# Mutating a minibinder against an NlpC/P60 protein

The target is an NlpC/P60 domain-containing protein from *Thalassospira*.

Target sequence: MTDTLHWAAEYIGLPYHPEGEGPDSFHCWALVRYVSEKQFSRPLPEIDVPKNALGQMQAIRDELAGSRWQKLQAPCEGACVVLRQGRRPGHIGMWVETATGGGVLHCIERLGVVFQPIDQLSVHGYRISGIYQFKG

Starting binder: DFEREARRIERESRTMEELYDALTRLLARYPMTPRLYAEMMKVKERVNRRAERRGRLPKTAKSKAARRRLYQLHAAPYLRAVR

All structures and binding effects here are computed predictions, not measurements.

## A61H and R68S

For binding to the target, A61H with R68S is predicted to be harmful relative to the starting design, our first reference. In that design, Ala61 and Arg68 of binder helix 4 rest against target Pro15 and Leu5, respectively. The variant cannot be placed reliably, so its contacts offer no explanation, and it is dropped.

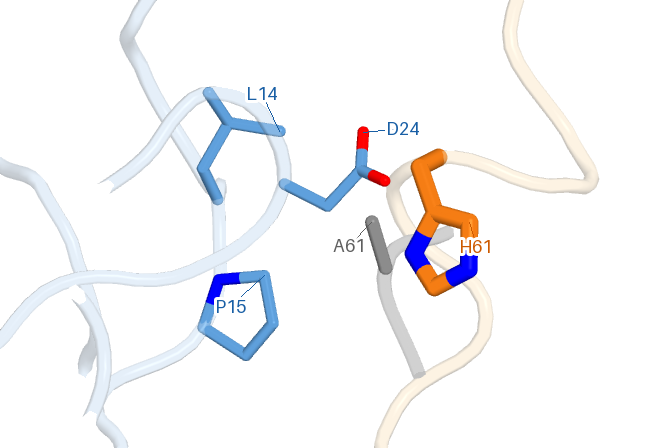
A61H near target Leu14, Pro15 and Asp24, with the old side chain gray, the new one orange and target residues blue. These views use one predicted model apiece and draw its polar contacts as dashes; some don't hold up in repeat predictions, and the text doesn't count them.

## K42Q, A61V and Y78Q

In this model, K42Q, A61V and Y78Q appear to leave the binder worse at binding. In the reference, binder Lys42 grazes target His124, Ala61 meets target Pro15, and Tyr78 covers target Phe115 and Pro117. Polar glutamine may suit that last, greasy patch poorly, but the variant has no dependable pose to check. The reference stays.

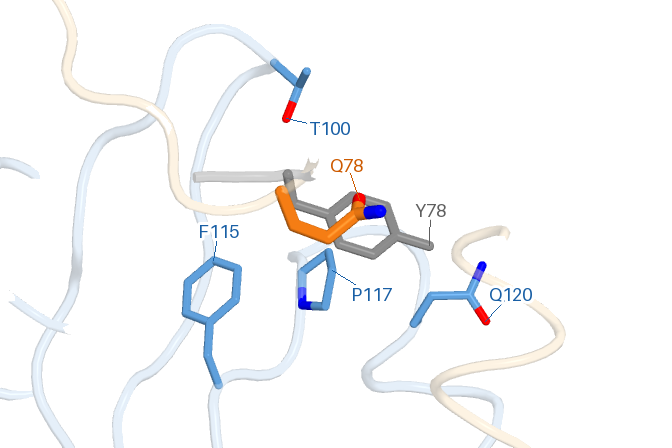
Y78Q beside target Phe115 and Pro117.

## N48D and V82R

With N48D and V82R, the predicted hold on the target is far tighter. In the binder's tail, Arg82 keeps valine's contact with target Thr98 and adds a salt bridge to Glu97. On helix 3, Asn48 had hydrogen-bonded to the backbone of target Arg110, whereas Asp48 hardly reaches that residue.

The pose also shifts, and binder Arg67 gains hydrogen bonds to the target backbone at Gly13 and Leu111. The salt bridge plausibly helps, though neither mutation is tested alone. This variant becomes the reference.

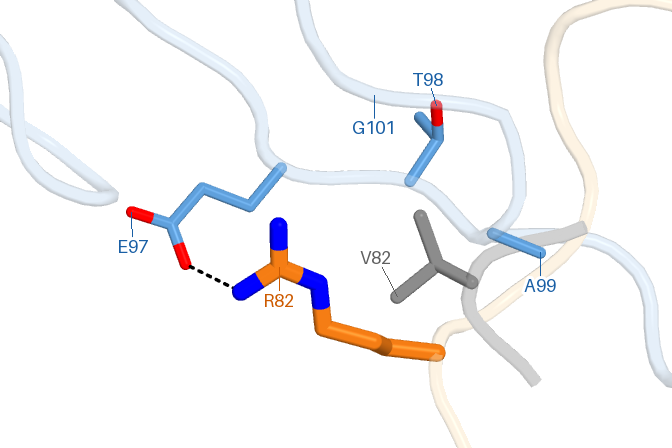
V82R beside target Glu97 and Thr98.

## M41V, Q72L and A81P

From what the model says, M41V, Q72L and A81P likely diminish binding. Met41 on helix 3 spans target Leu111, Val114 and His124, of which the shorter valine reaches only His124. Leu72 on helix 4 adds packing but cannot make glutamine's hydrogen bond to the backbone of target Ala9. In the tail, Pro81 loses a backbone hydrogen bond with target Thr4. The trio is discarded.

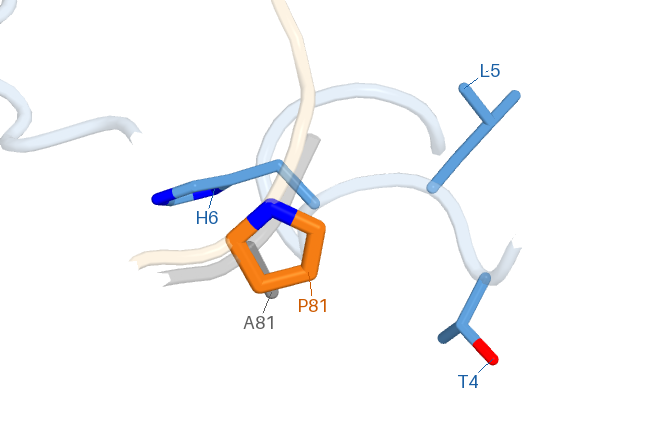
A81P beside target Thr4, Leu5 and His6.

## M41F, Q72E and A81P

The modelled complex bearing M41F, Q72E and A81P is likely far looser than the reference, which stands. No trustworthy pose emerges. Unlike glutamine, charged glutamate cannot donate a side-chain hydrogen bond to target Ala9, and proline has no backbone NH to offer target Thr4, but these remain possible causes only.

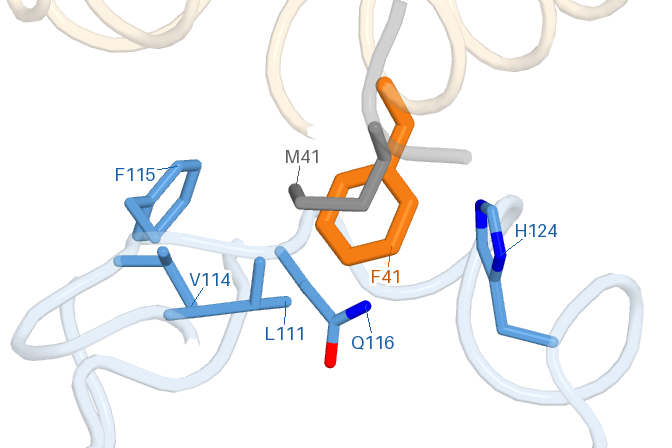
M41F among target Leu111, Val114 and His124.

## R68K, L79F and A81F

The predicted affinity of the R68K, L79F and A81F variant is far lower than the reference's. Binder Arg68 hydrogen-bonds to the target backbone at Glu10 and Ile12; lysine, lacking arginine's forked tip, loses those bonds. Both phenylalanines keep their backbone pairing, but binder Arg80 between them loses its own with target Ala99, suggesting that bulk disturbs the tail. None is kept.

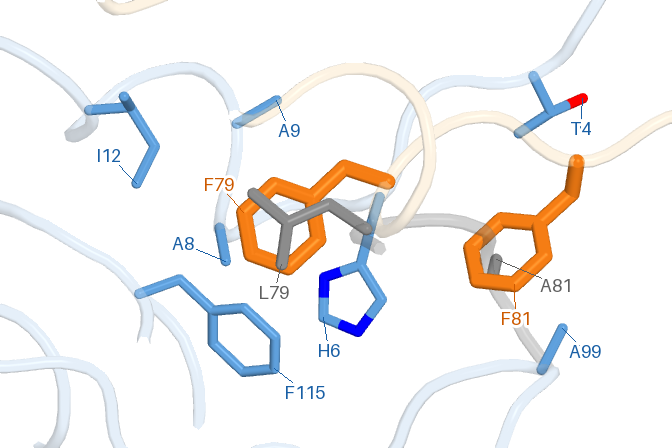
L79F and A81F near target Thr4, His6, Ile12 and Phe115.

## R49Q, R67H and Y71T

For binding, R49Q, R67H and Y71T are predicted to be very harmful. Binder Gln49 still contacts target Arg110 and removes a close pairing of positive charges. However, His67 loses arginine's hydrogen bonds to target Gly13 and Leu111, and Thr71 gives up tyrosine's packing against target Leu111 and Val114. These helix 4 losses probably outweigh any charge relief, and the reference holds.

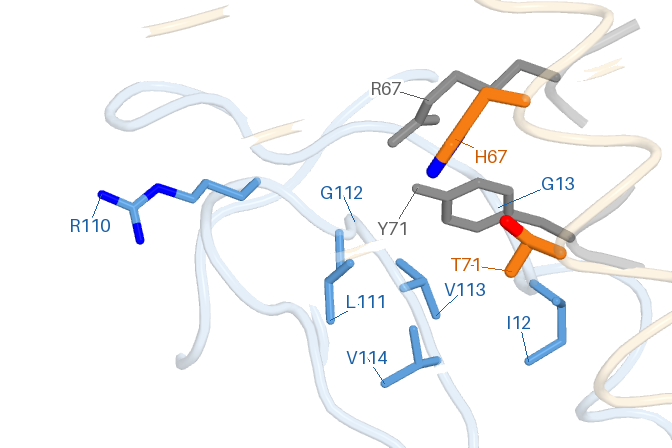
Y71T and R67H near target Ile12, Gly13, Leu111 and Val114.

## M41Y, K44L and A81P

In this model, M41Y, K44L and A81P appear to leave the binder about as good at binding as before. Tyr41 trades contact with target Val114 for packing and a hydrogen bond at Gln116, while Leu44 mostly withdraws from target Leu111. Pro81 again costs the tail backbone pairing. Gains and losses may cancel, and the reference is unchanged.

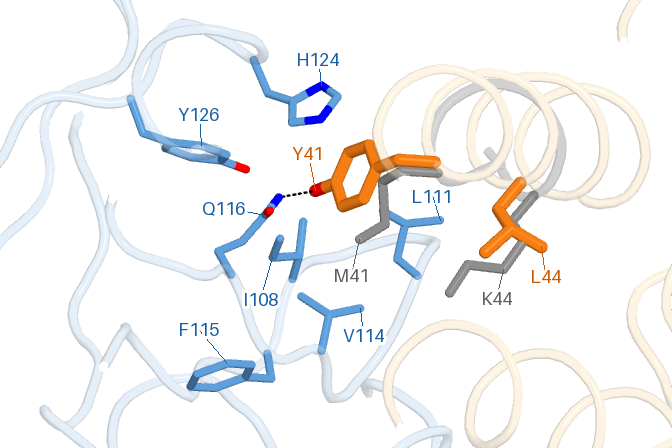
M41Y and K44L near target Leu111, Gln116 and His124.

## M41F, R68L and R80H

With M41F, R68L and R80H, the computed hold is far looser. The variant finds no reliable placement and is dropped. Leucine cannot reproduce Arg68's side-chain hydrogen bonds, and mostly neutral histidine is a poor substitute in Arg80's salt bridge to target Asp3. Phe41 again accompanies a large decline, although the Tyr41 variant suggests that a ring can fit here.

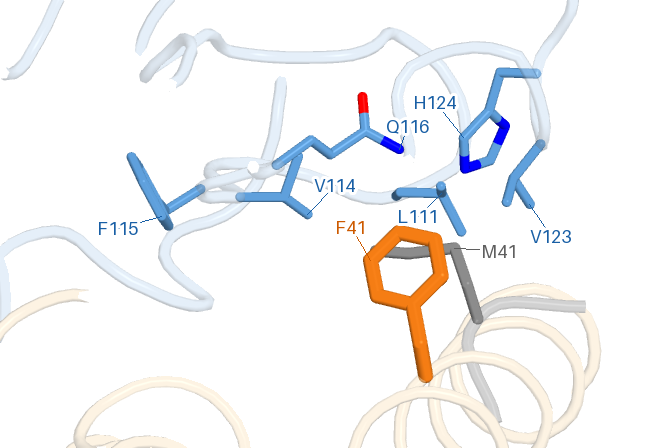
M41F near target Leu111, Val114, Gln116 and His124.

## P34S, R49N and R80P

By the model's account, P34S, R49N and R80P likely diminish binding. On helix 3, Ser34 and Asn49 preserve contacts with target Gln120 and Arg110, respectively. Pro80 is the likelier cause: lacking both charge and a backbone NH, it loses the salt bridge to target Asp3 and the backbone bond with Ala99. The reference remains.

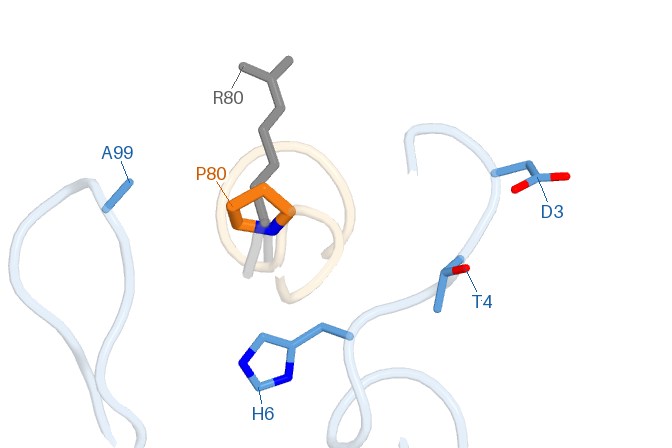
R80P near target Asp3, His6 and Ala99.

## M41L, Q72M and Y78W

The complex bearing M41L, Q72M and Y78W is expected to be far looser than the reference. Leu41 picks up target Gln116 but leaves Leu111 and Val114, and Met72 forfeits the hydrogen bond to target Ala9. Trp78 retains tyrosine's packing partners, so the contacts point more toward the other two mutations. All are set aside.

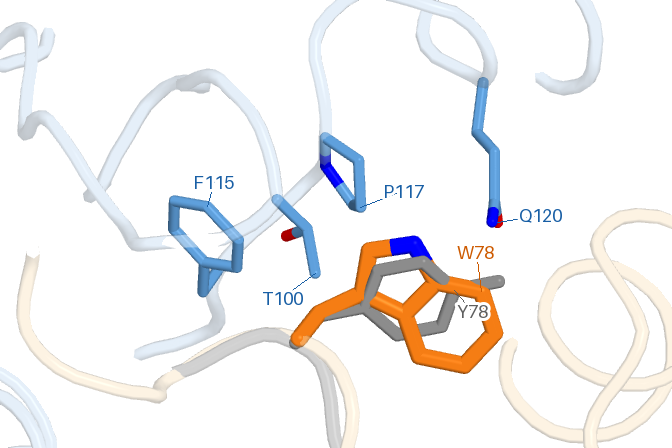
Y78W beside target Phe115 and Pro117.

## E17G, K62A and L73V

Compared with the reference, the E17G, K62A and L73V variant has higher predicted affinity. Binder position 17 lies on helix 2 and the others on helix 4, and none touches the target consistently, before or after. Binder Arg83 gains a salt bridge to target Asp3, but the contacts do not explain how these mutations help. This becomes the reference.

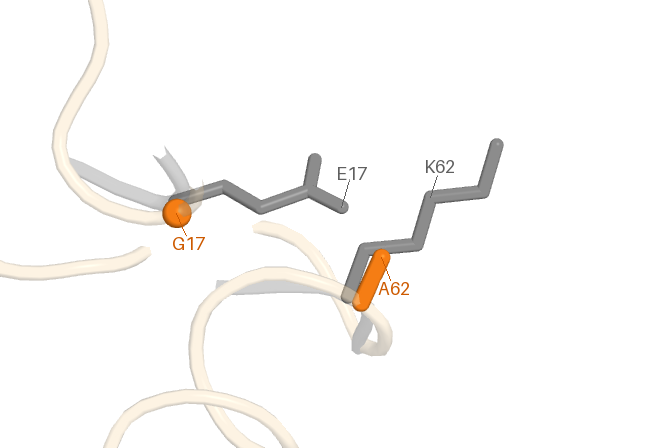
E17G and K62A, with no target residue close enough to draw.

## K42L, A75Y and L79T

For binding, K42L, A75Y and L79T are computed to be very harmful. In the reference, binder Lys42 is peripheral, Ala75 sits against target Ile12, and Leu79 nestles among target Ala8, Ala9, Ile12 and Phe115. Tyrosine may crowd its site and threonine may underfill leucine's, though there is no credible pose to confirm either. The variant is rejected.

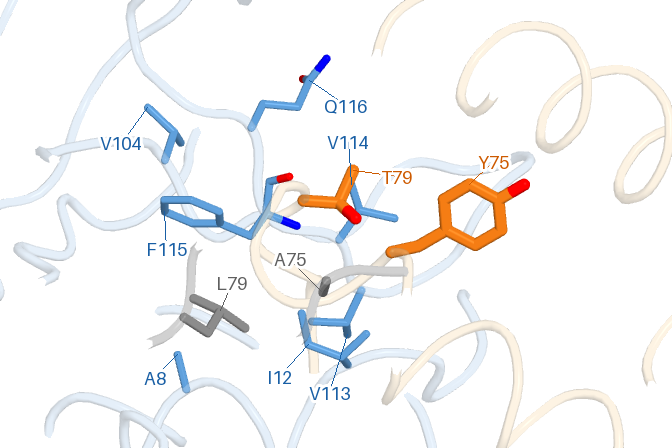
L79T and A75Y, laid onto the reference pose, near target Ala8, Ile12 and Phe115.

## R68Q and L79F

In this model, R68Q and L79F appear to leave the binder far worse at binding. Gln68 keeps the hydrogen bond to target Ile12 but loses that to Glu10. Phe79 reaches further, to target Val96 and Thr98, yet loses its backbone bond with target His6. Extra packing seemingly cannot make up for these losses, and the reference stays.

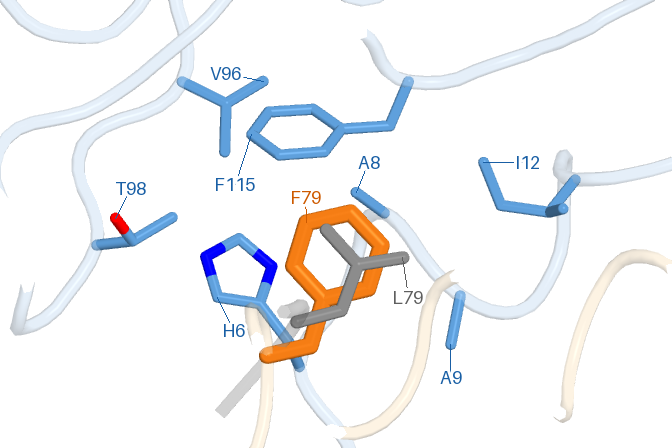
L79F among target His6, Ile12, Val96 and Phe115.

## A38I, R67Y and R80T

With A38I, R67Y and R80T, the predicted hold is far looser. Ile38 on helix 3 swaps a backbone hydrogen bond to target Gln120 for packing. Tyr67 bonds to target Leu111 instead of Gly13, while binder Tyr71 loses contact with both. Thr80 stays paired with target Ala99 but leaves Asp3. Any of these could contribute, and none is carried forward.

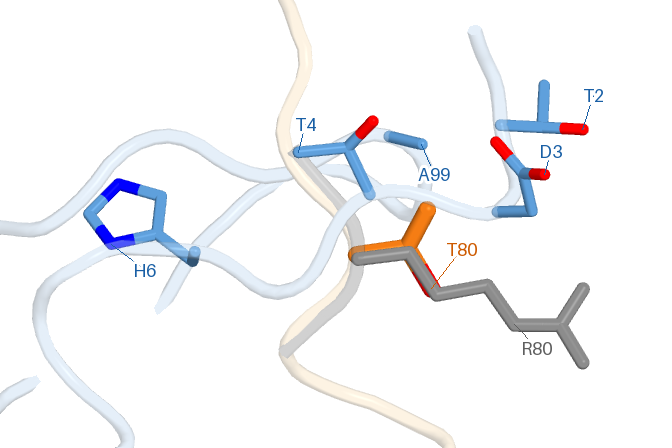
R80T near target Thr2, Asp3 and Ala99.

## A76K and R83F

From what the model says, A76K and R83F likely diminish binding. Lys76 on helix 4 makes fuller contact with target Leu5. At the binder's tip, Phe83 still touches target Met1 but cannot form arginine's salt bridge with Asp3, which may explain the decline. The reference is retained.

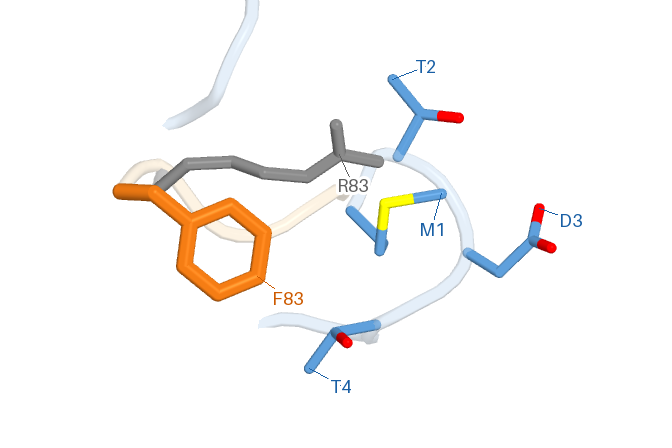
R83F beside target Met1 and Asp3.

## H74S, A75E and Y78M

The modelled complex bearing H74S, A75E and Y78M, all on helix 4, is likely tighter than the reference. Glu75 keeps alanine's contact with target Ile12, extends to Val114 and hydrogen-bonds to the backbone of Phe115. Met78 still covers target Phe115 and Pro117, although the position's backbone bonds to target Thr98 and Thr100 disappear. Neither His74 nor Ser74 makes lasting contact. Glu75 is the most plausible contributor, but it is not tested alone. All three are kept.

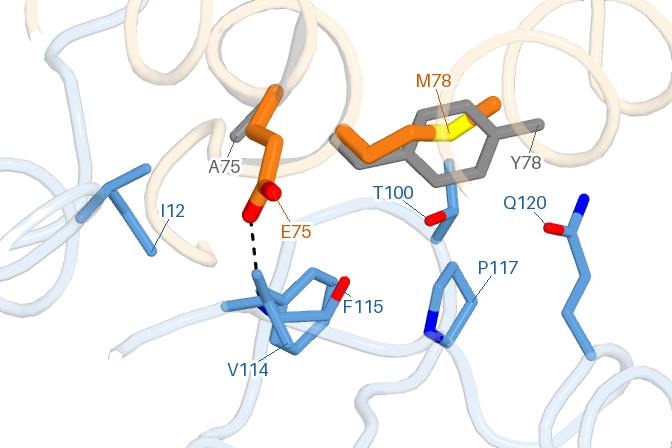
Y78M and A75E near target Ile12, Val114, Phe115 and Pro117.

## The resulting design

The best design carries E17G, N48D, K62A, L73V, H74S, A75E, Y78M and V82R. It is predicted to bind far better than the start, with a confidently modelled interface.

Final sequence: DFEREARRIERESRTMGELYDALTRLLARYPMTPRLYAEMMKVKERVDRRAERRGRLPKTAASKAARRRLYQVSEAPMLRARR

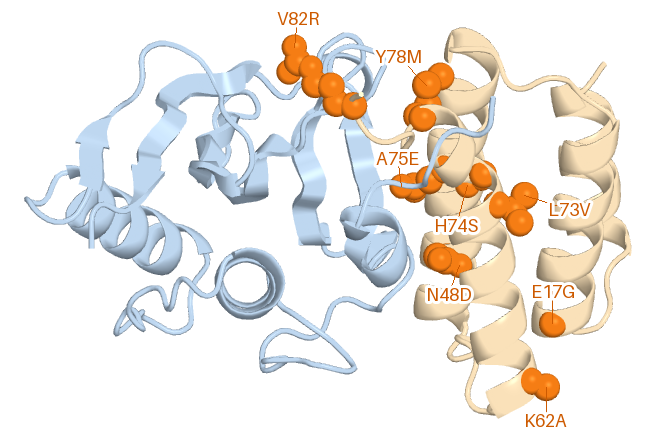
The whole complex, with the target pale blue, the binder pale orange and side chains that differ from the start as orange spheres.

## What this target wants

The predictions favor a binder that hydrogen-bonds to the target's exposed backbone while covering the hydrophobic surface beside it. Because every variant combines mutations, preferences at single positions are inferences.

On binder helix 4, that means long hydrogen-bond donors at Arg67, Arg68 and Gln72, an aromatic Tyr71 over target Leu111 and Val114, an acceptor at Glu75, and methionine or tyrosine at 78. On helix 3, flexible Met41 spans target Leu111, Val114 and His124, while Tyr37, never varied, bonds to the backbone of target Phe115.

In the binder's tail, the predictions favor leucine at 79, intact backbone pairing from 79 to 81, and arginines at 80, 82 and 83 near the target's acidic Asp3 and Glu97.

They disfavor replacing the helix 4 donors, putting phenylalanine or threonine at 79, placing proline at 80, or stripping the tail's positive charge. Variants that trade hydrogen bonds for extra hydrophobic contact are generally predicted to bind less well.